Reshaping a minibinder against an IS110 family transposase

The surface this binder covers is a patch of helices and loops on a bacterial IS110 family transposase, where hydrophobic side chains lie among charged groups and accessible stretches of backbone. The binder is a 75-residue miniprotein that meets the patch with its second and third helices.

The target sequence, which may be one domain of the protein: MTTNLLKSVILGVDSHPDIHVGAVINQTGKLLGTHIIQTNQSGYLELLDWALSFGILERAGIEGTGTFGAALTRYLIKNGIYVVEVNRPDRSKPRLEGKSDPLDAENAVRRM

The starting binder: DIEELYERLKKKVENMNDIVEELLERMFENYDDRSLASYYNQLKRLIRRYDDDESLMEAVEEFFEFLEEEREERQ

Here is the predicted structure of the unmutated complex.
């Protein structure tokens, strides 16, 4: 029996030492939103609750599951979310000032 | 009877969030899936945010335990 995918969403996260940037897409690939949190437990809770406001979270793609995203990864796994590691797809592109970018979070979720 | 428990739960939540009903349906129809525990955790989190009814939470936990037993019997 096929699951009703109209309510399914996927979270992508671009991780950094002080903040994480999340992006949520639906099953058709439409970006539903982006959100920035502090890299701490209250921020992880905020990000998960925010992502769940869009629908049923099927999985999360995290850049740096063993580095800057490790604590978020552990938090999500503890809360029953399937986590997939995602690598940065294009290191040759110039980055804007600042190390967090909603476009980077969106690109992470789309590589899943 | 798992079907009776499922129908009772659906009735209890029929005027709540559409996501709650979908999570219940996914758990019932796909309890063989690796996603069962994830749907259960999301369901609990959502119910606590919308309704602080301990009776409903207990029923959802009973439903999950029943589904886990059915899955284990199939292994």
């Amino acid at each position: 029996m096929t699951t009703n995918l109209l309510k399914s969403v996927i979270l992508g996260v671009d991780s950094h030492p002080d903040i994480h940037v999340g992006a949520v897409i639906n099953q058709t690939g439409k970006l539903l939103g982006t959100h920035i949190i502090q890299t701490n437990q209250s921020g992880y809770l905020e990000l998960l609750d925010w992502a769940l406001s869009f629908g049923i979270l099927e999985r999360a793609g995290i850049e740096g599951t063993g580095t800057f995203g490790a604590a978020l990864t552990r938090y999500l796994i503890k809360n029953g979310i399937y986590v997939v590691e995602v690598n940065r797809p294009d290191r040759s592109k110039p980055r804007l000032e600042g190390k967090s970018d909603p476009l980077d979070a969106e690109n992470a979720v789309r590589r899943m | 009877d798992i079907e009776e428990l499922y129908e009772r739960l659906k009735k209890k939540v029929e005027n709540m969030n559409d996501i709650v009903e979908e999570l219940l349906e996914r758990m019932f129809e796909n309890y063989d899936d690796r996603s069962l525990a994830s749907y259960y955790n999301q369901l609990k989190r959502l119910i606590r945010r919308y309704d602080d009814d301990e009776s409903l939470m207990e029923a959802v936990e009973e439903f999950f335990e029943f589904l886990e037993e059915e899955r284990e019997e199939r292994q």

All structures and effects on binding here are computed, not measured, and may be mistaken. Each step is made on the best design so far and compared with it, and substitutions carry forward only where this is stated.

What happens when the starting binder takes Arg26Phe, Asn30Ala and Arg49Thr together? Predicted affinity is far lower. In helix 2, the binder's Arg26 hydrogen-bonds to target Ser8 and the Asn4 backbone and forms a salt bridge with Glu58. Its loop residue Asn30 has no lasting contact, and its Arg49, in helix 3, only grazes target Asp49. The variant cannot be placed reliably. Losing Arg26 is the likeliest cause, though this step does not separate the three.

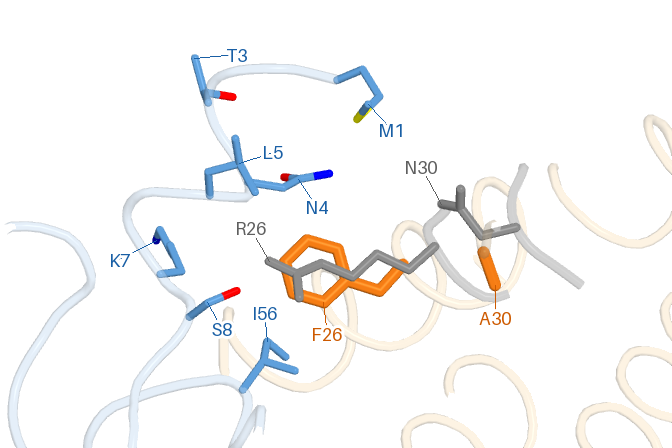
Arg26Phe and Asn30Ala, with old side chains in gray, new ones in orange, and target residues including Asn4, Ser8 and Ile56 in blue. In every panel, a dashed line is a polar contact in that particular model; only those that persist from model to model count as bonds in the text.

How does Arg34Met fare in helix 3? It comes out behind in the prediction. The arginine just brushes target Tyr82, whereas methionine rests against it. That added packing does not explain the decline.

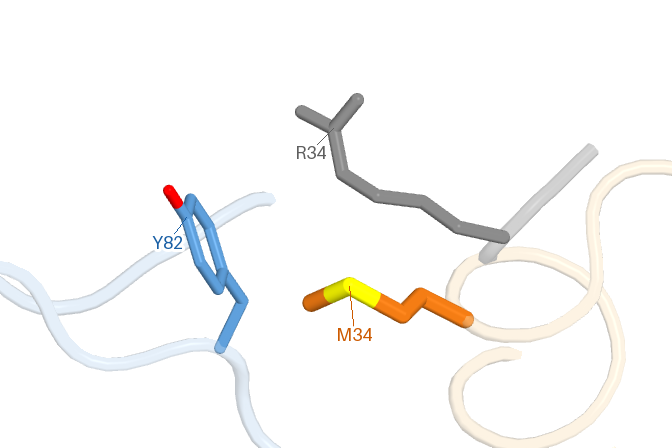
Arg34Met beside target Tyr82.

What do Asp18Asn, Leu23Phe and Asn41Ala do as a set? They are predicted to weaken binding. Binder position 18 still skims target Lys7, position 23 still lies against Ile56, and position 41 stays at the fringe of Asn79 and Gly80. The binder's Arg49 even gains a hydrogen bond to the backbone of target Asp49, so the contacts point to no culprit.

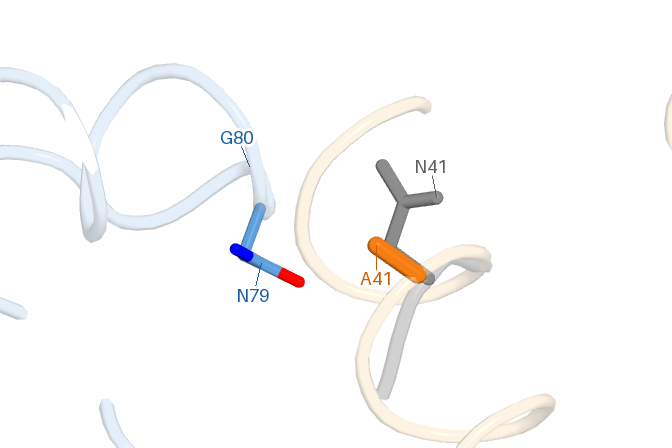
Asn41Ala near target Asn79 and Gly80.

Does Arg45Leu, in helix 3, make a difference? It is predicted to be neutral. Leucine gives up the arginine's salt bridge with target Asp49 and hydrogen bonds to Tyr75 and Asn79, but touches Leu52 as well as Leu48. Meanwhile the binder's Arg49 pairs with Asp49. Hydrophobic contact and a replacement salt bridge plausibly offset the losses.

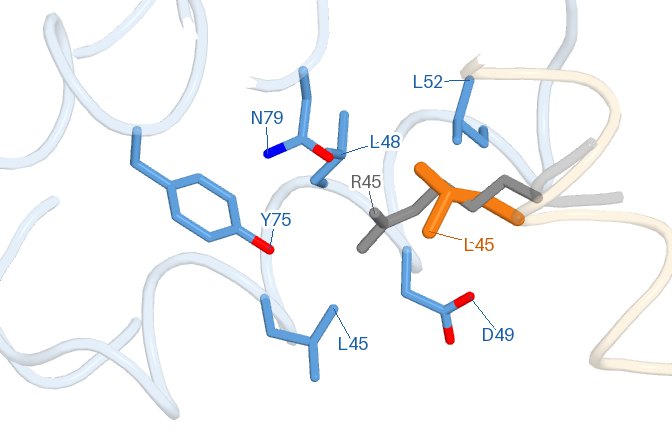
Arg45Leu among target Leu48, Asp49, Leu52, Tyr75 and Asn79.

What does Arg26Phe do alone? The variant is far inferior by the score. A phenyl ring cannot reproduce the arginine's hydrogen bonds to target Asn4 and Ser8 or its charge pairing with Glu58, and no dependable bound arrangement emerges. This substitution is enough to account for the first step's result, which suggests that Arg26 anchors helix 2.

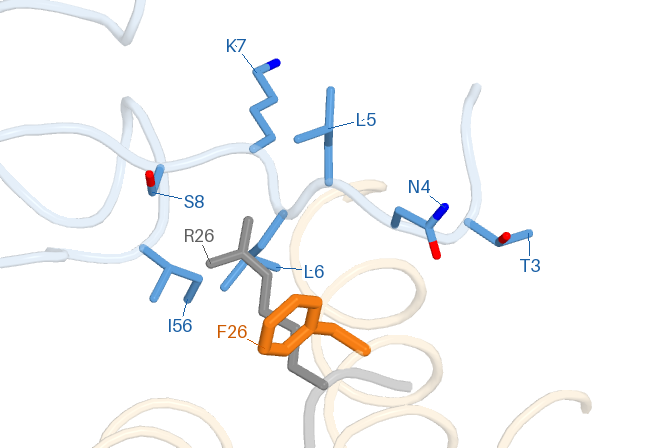
Arg26Phe with target Thr3, Asn4, Ser8 and Ile56.

What about Asn41Leu, in helix 3? Predicted affinity is higher. Asparagine hardly reaches target Asn79 and Gly80, while leucine settles against both, and the binder's Arg49 comes to rest on target Asp49. The nonpolar side chain probably gives better cover where the target's helix turns into a loop. Asn41Leu is carried forward.

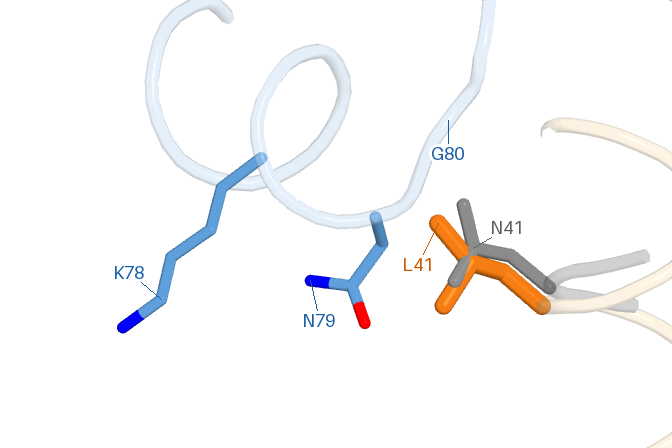
Asn41Leu beside target Lys78, Asn79 and Gly80.

How does the design respond to Asp18Glu, in helix 2? Predicted affinity is essentially unchanged. The longer glutamate turns a glancing contact with target Lys7 into a salt bridge. Such pairs often yield little when water competes for both charges, which may be the case here. Asp18 stays.

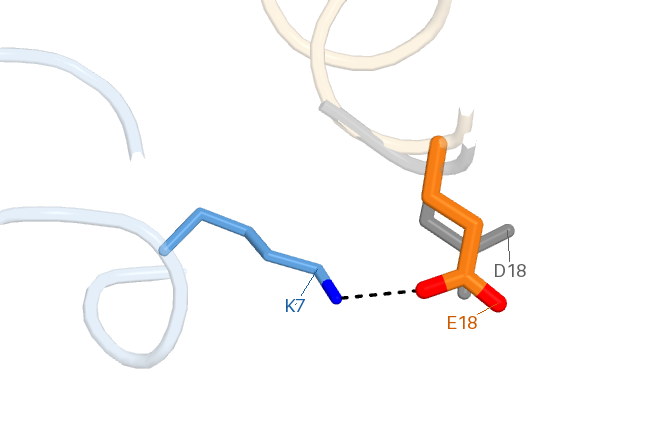
Asp18Glu next to target Lys7.

What follows from combining Arg26Lys, Arg45Tyr and Arg49Ala? The trio is predicted to be strongly deleterious. These arginines engage target Asn4, Ser8 and Glu58 on one side of the site and Asp49, Tyr75 and Asn79 on the other, and without them the binder's position is uncertain. Lysine keeps the charge at 26 but lacks arginine's spread of hydrogen-bond donors. That may matter, although no single substitution can be blamed.

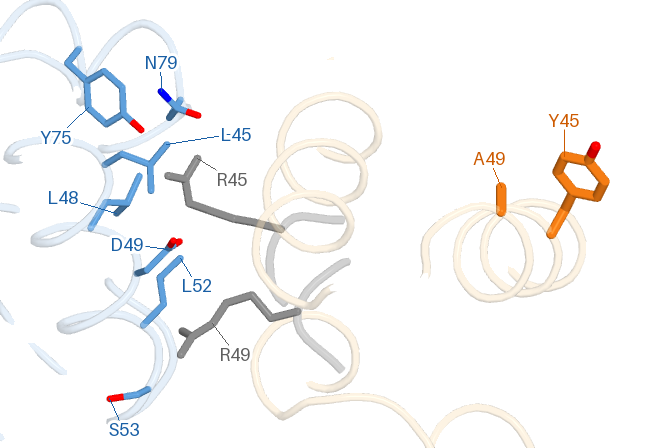
Arg45Tyr and Arg49Ala, overlaid on the earlier design's pose, with target Leu48, Asp49, Leu52 and Tyr75.

Where does Glu22Ala, in helix 2, leave the design? It comes out ahead in the prediction. Glutamate lies against target Lys7 and Ile56, while alanine keeps the Lys7 contact and makes a hydrogen bond from its own backbone to target Asn4. A small residue that favors helices may let this stretch sit more comfortably. Glu22Ala joins Asn41Leu in the best design so far.

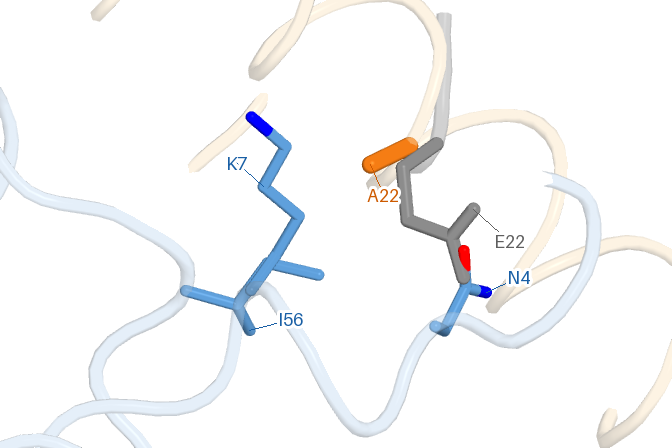
Glu22Ala with target Asn4, Lys7 and Ile56.

What is the effect of Asp18Glu, Arg26His and Arg45Val? Predicted affinity is lower. Binder Asp18 by now has a salt bridge with target Lys7, which glutamate preserves. Histidine touches target Leu6 in place of the arginine's polar network, and valine retains only the packing against Leu48 and Leu52. The binder also shifts: its Leu46 meets target Leu52, but its Tyr39 loses a hydrogen bond to Glu58, and its Ala22 and Arg49 lose packing. Since leucine is tolerated at 45, position 26 is the main suspect.

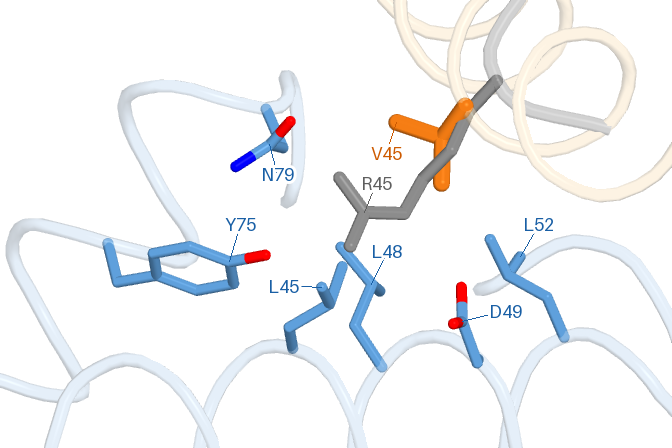
Arg45Val among target Leu48, Asp49, Leu52, Tyr75 and Asn79.

How do Ala22Pro, Glu25Asp and Arg49Gln work out? They fall far behind in the prediction. Proline stays against target Lys7 but loses the backbone hydrogen bond to Asn4, and binder position 25 drops its faint contact with target Thr2 and Asn4. Glutamine replaces the salt bridge to target Asp49 with a hydrogen bond. The binder's Arg45 also leaves target Leu52, while its Arg34 meets Tyr82. A strained helix and a lost charge pair could both contribute.

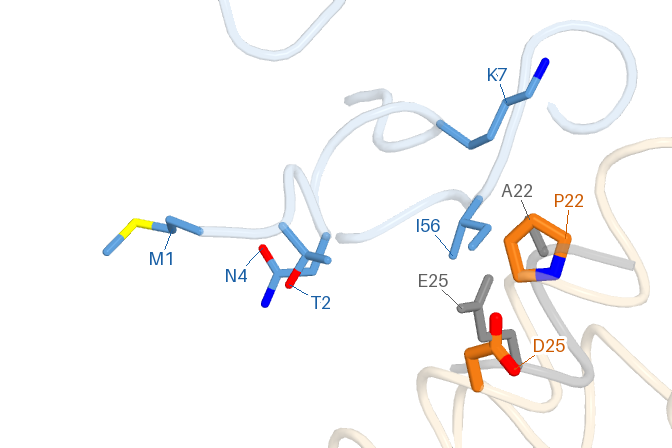
Ala22Pro and Glu25Asp near target Thr2, Asn4, Lys7 and Ile56.

What does Ser38Tyr bring to helix 3? It is predicted to weaken binding greatly. Serine hydrogen-bonds to the backbone of target Gly80. Tyrosine trades that bond for packing across Gly80, Ile81 and Tyr82, and the binder's Leu41 moves its contact from target Asn79 to Gly80. The spot seems to suit a small hydroxyl side chain held close to the loop, and broader contact does not make up for it.

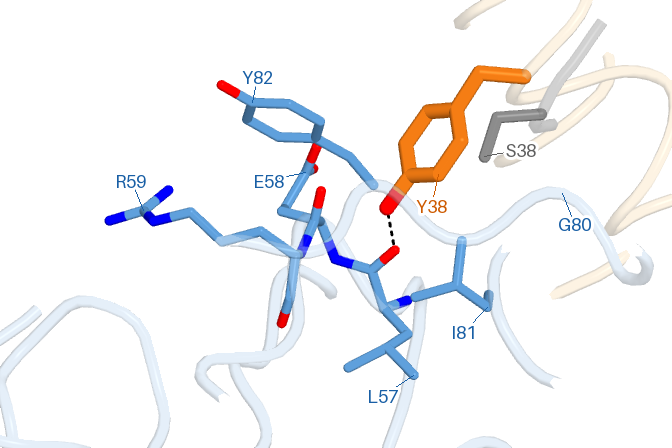
Ser38Tyr with target Glu58, Gly80, Ile81 and Tyr82.

And Leu23Trp, in helix 2? Predicted affinity is much lower. Leucine sits against target Ile56, which the binder's Arg26 and Tyr39 also touch. With tryptophan there is no trustworthy model of the complex, perhaps because the large indole ring crowds this shared space.

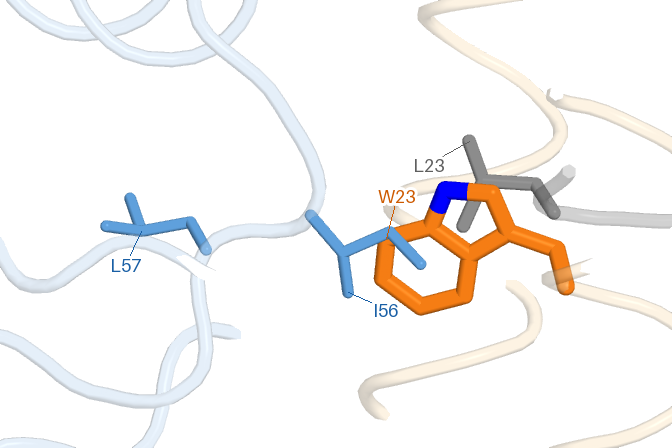
Leu23Trp beside target Ile56 and Leu57.

What comes of Ser38Thr, Gln42Gly and Arg49Glu, all in helix 3? The result is far inferior by the score. No clear placement is found, so only the old contacts offer clues. Binder Ser38 bonds to target Gly80, and Gln42 nestles among target Leu52, Leu57 and Ile81 while hydrogen-bonding to the Leu57 backbone. Glycine removes that side chain and tends to loosen helices, and glutamate at 49 would face the like charge of target Asp49. Any of the three may share the cost.

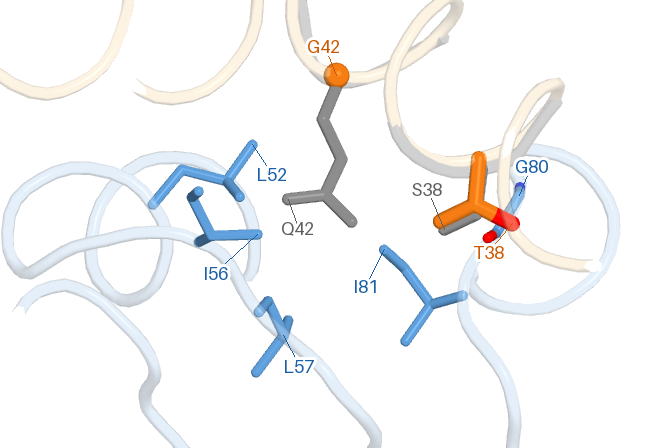
Ser38Thr and Gln42Gly, overlaid on the earlier design's pose, with target Leu52, Leu57, Gly80 and Ile81.

How does Ala22Pro behave by itself? It is predicted to be deleterious. Contact with target Lys7 again survives while the backbone hydrogen bond to Asn4 disappears, consistent with proline distorting the helix. The decline is smaller than when Glu25Asp and Arg49Gln accompany it, so one or both of those probably add harm.

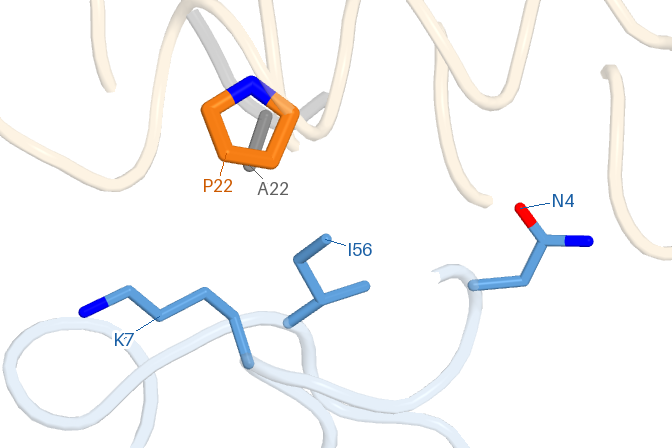
Ala22Pro with target Asn4, Lys7 and Ile56.

Does Glu25Met, in helix 2, change the picture? The two designs come out about level in the prediction. Glutamate only skirts target Thr2 and Asn4, and methionine finds no consistent partner, although the binder's Arg34 picks up target Tyr82. Position 25 appears peripheral, and Glu25 stays.

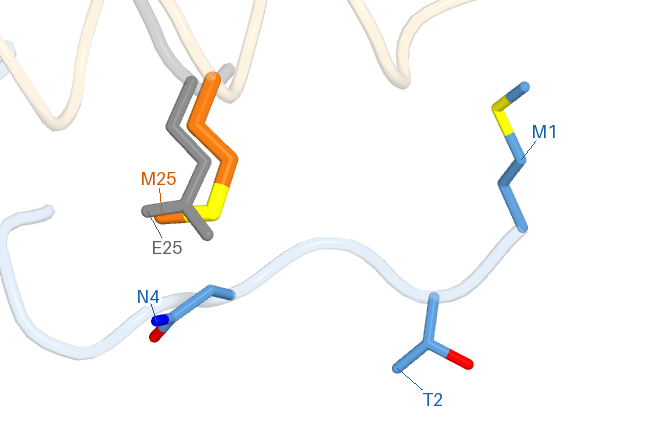
Glu25Met near target Met1, Thr2 and Asn4.

What happens with Ser38Thr alone? It is inferior by the score. Threonine keeps the serine's hydrogen bond to the backbone of target Gly80, so the contacts do not show why. Its extra methyl group may fit poorly, in keeping with the tyrosine result, or its branched shape may suit the helix less well.

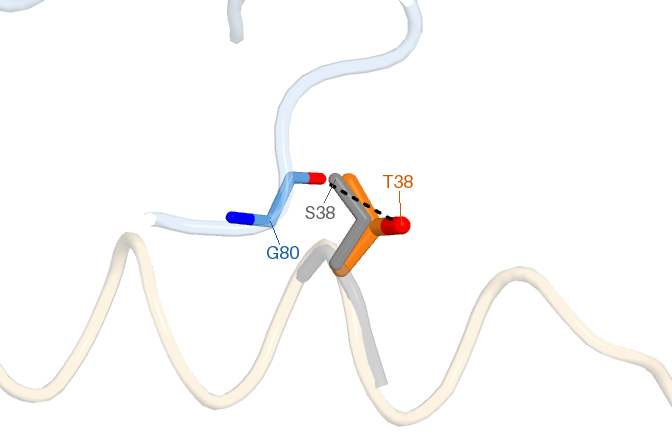
Ser38Thr next to target Gly80.

How do Asp18His, Arg26Met and Leu41His fare together? They are predicted to weaken binding sharply. Histidine at 18 touches target Lys7 without the salt bridge. Methionine rests on target Asn4 but forfeits the arginine's hydrogen bonds, its pairing with Glu58 and its contact with Ile56. Histidine at 41 still covers target Asn79 and adds Gly80. The lost polar interactions are a likely cause, though the individual shares are unknown.

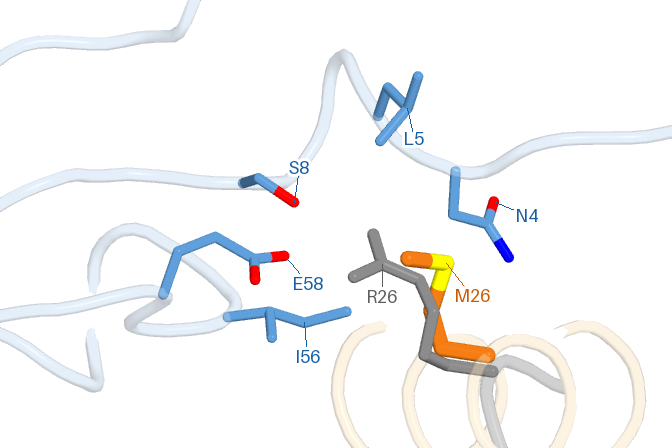
Arg26Met with target Asn4, Ser8, Ile56 and Glu58.

What results from Ile19Thr, Ser35Lys and Arg45Phe? The combination is superior by the score. In helix 2, Ile19 lies against target Ser53 and Gly55, whereas threonine hydrogen-bonds to the Leu52 backbone and touches Gly55 and Ile56. In helix 3, Ser35 has no regular partner, but lysine reaches target Glu58 with a salt bridge and a hydrogen bond to its backbone, and lies along Tyr82. Phenylalanine exchanges the polar bonds of binder Arg45 for packing across target Leu45, Leu48, Asp49 and Leu52. The binder's Ala22 also gains contact with target Ile56, and its Arg34 and Ser38 with Tyr82. All three substitutions are kept, and the credit belongs to them as a group.

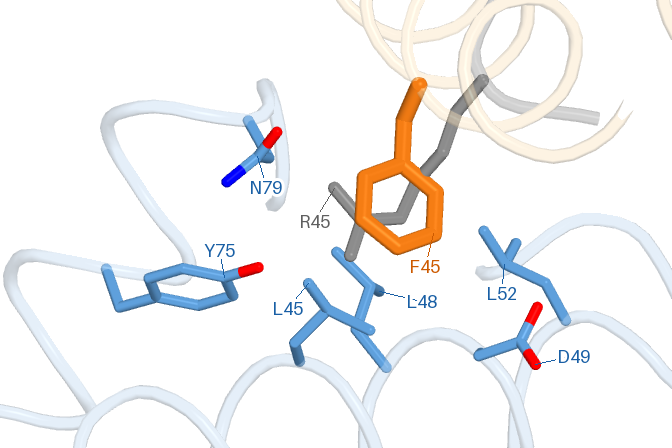
Binder Arg45Phe among target Leu45, Leu48, Asp49 and Leu52.

The best design overall carries Ile19Thr, Glu22Ala, Ser35Lys, Asn41Leu and Arg45Phe. Its predicted affinity is far higher than that of the starting binder, and its interface is modelled with confidence.

Its sequence: DIEELYERLKKKVENMNDTVEALLERMFENYDDRKLASYYLQLKFLIRRYDDDESLMEAVEEFFEFLEEEREERQ

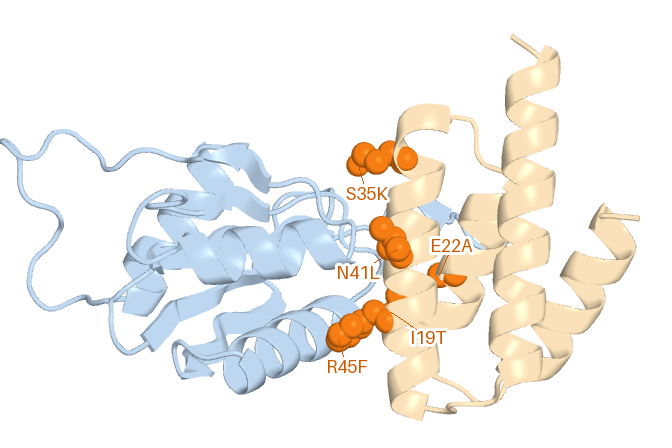
The whole final complex, with the target in pale blue, the binder in pale orange, and side chains that differ from the start as orange spheres.

What, then, does this target want from a binder? The predictions favor close packing around target Ile56 and Leu52, bordered by polar bonds to Glu58 and exposed backbone. The clearest preferences are arginine at binder position 26, linking target Asn4, Ser8 and Glu58, and serine at 38, bonding to the backbone of target Gly80. Binder Leu23 and Tyr39 cover Ile56, and Gln42 reaches the backbone of target Leu57, though Tyr39 is never varied and Gln42 never alone.

The predictions also favor a small alanine at binder position 22 and a nonpolar leucine at 41, each supported by a single substitution. Threonine at 19, lysine at 35 and phenylalanine at 45 are favored as a set. Position 45 can be hydrophobic against the target's leucines, with the binder's Arg49 available to pair with target Asp49.

They argue against replacing Arg26, enlarging Ser38, putting tryptophan at 23 or methionine at 34, and placing proline at 22. An extra contact is not enough in itself, since neither a new salt bridge from binder position 18 nor wider packing at 38 raises predicted affinity.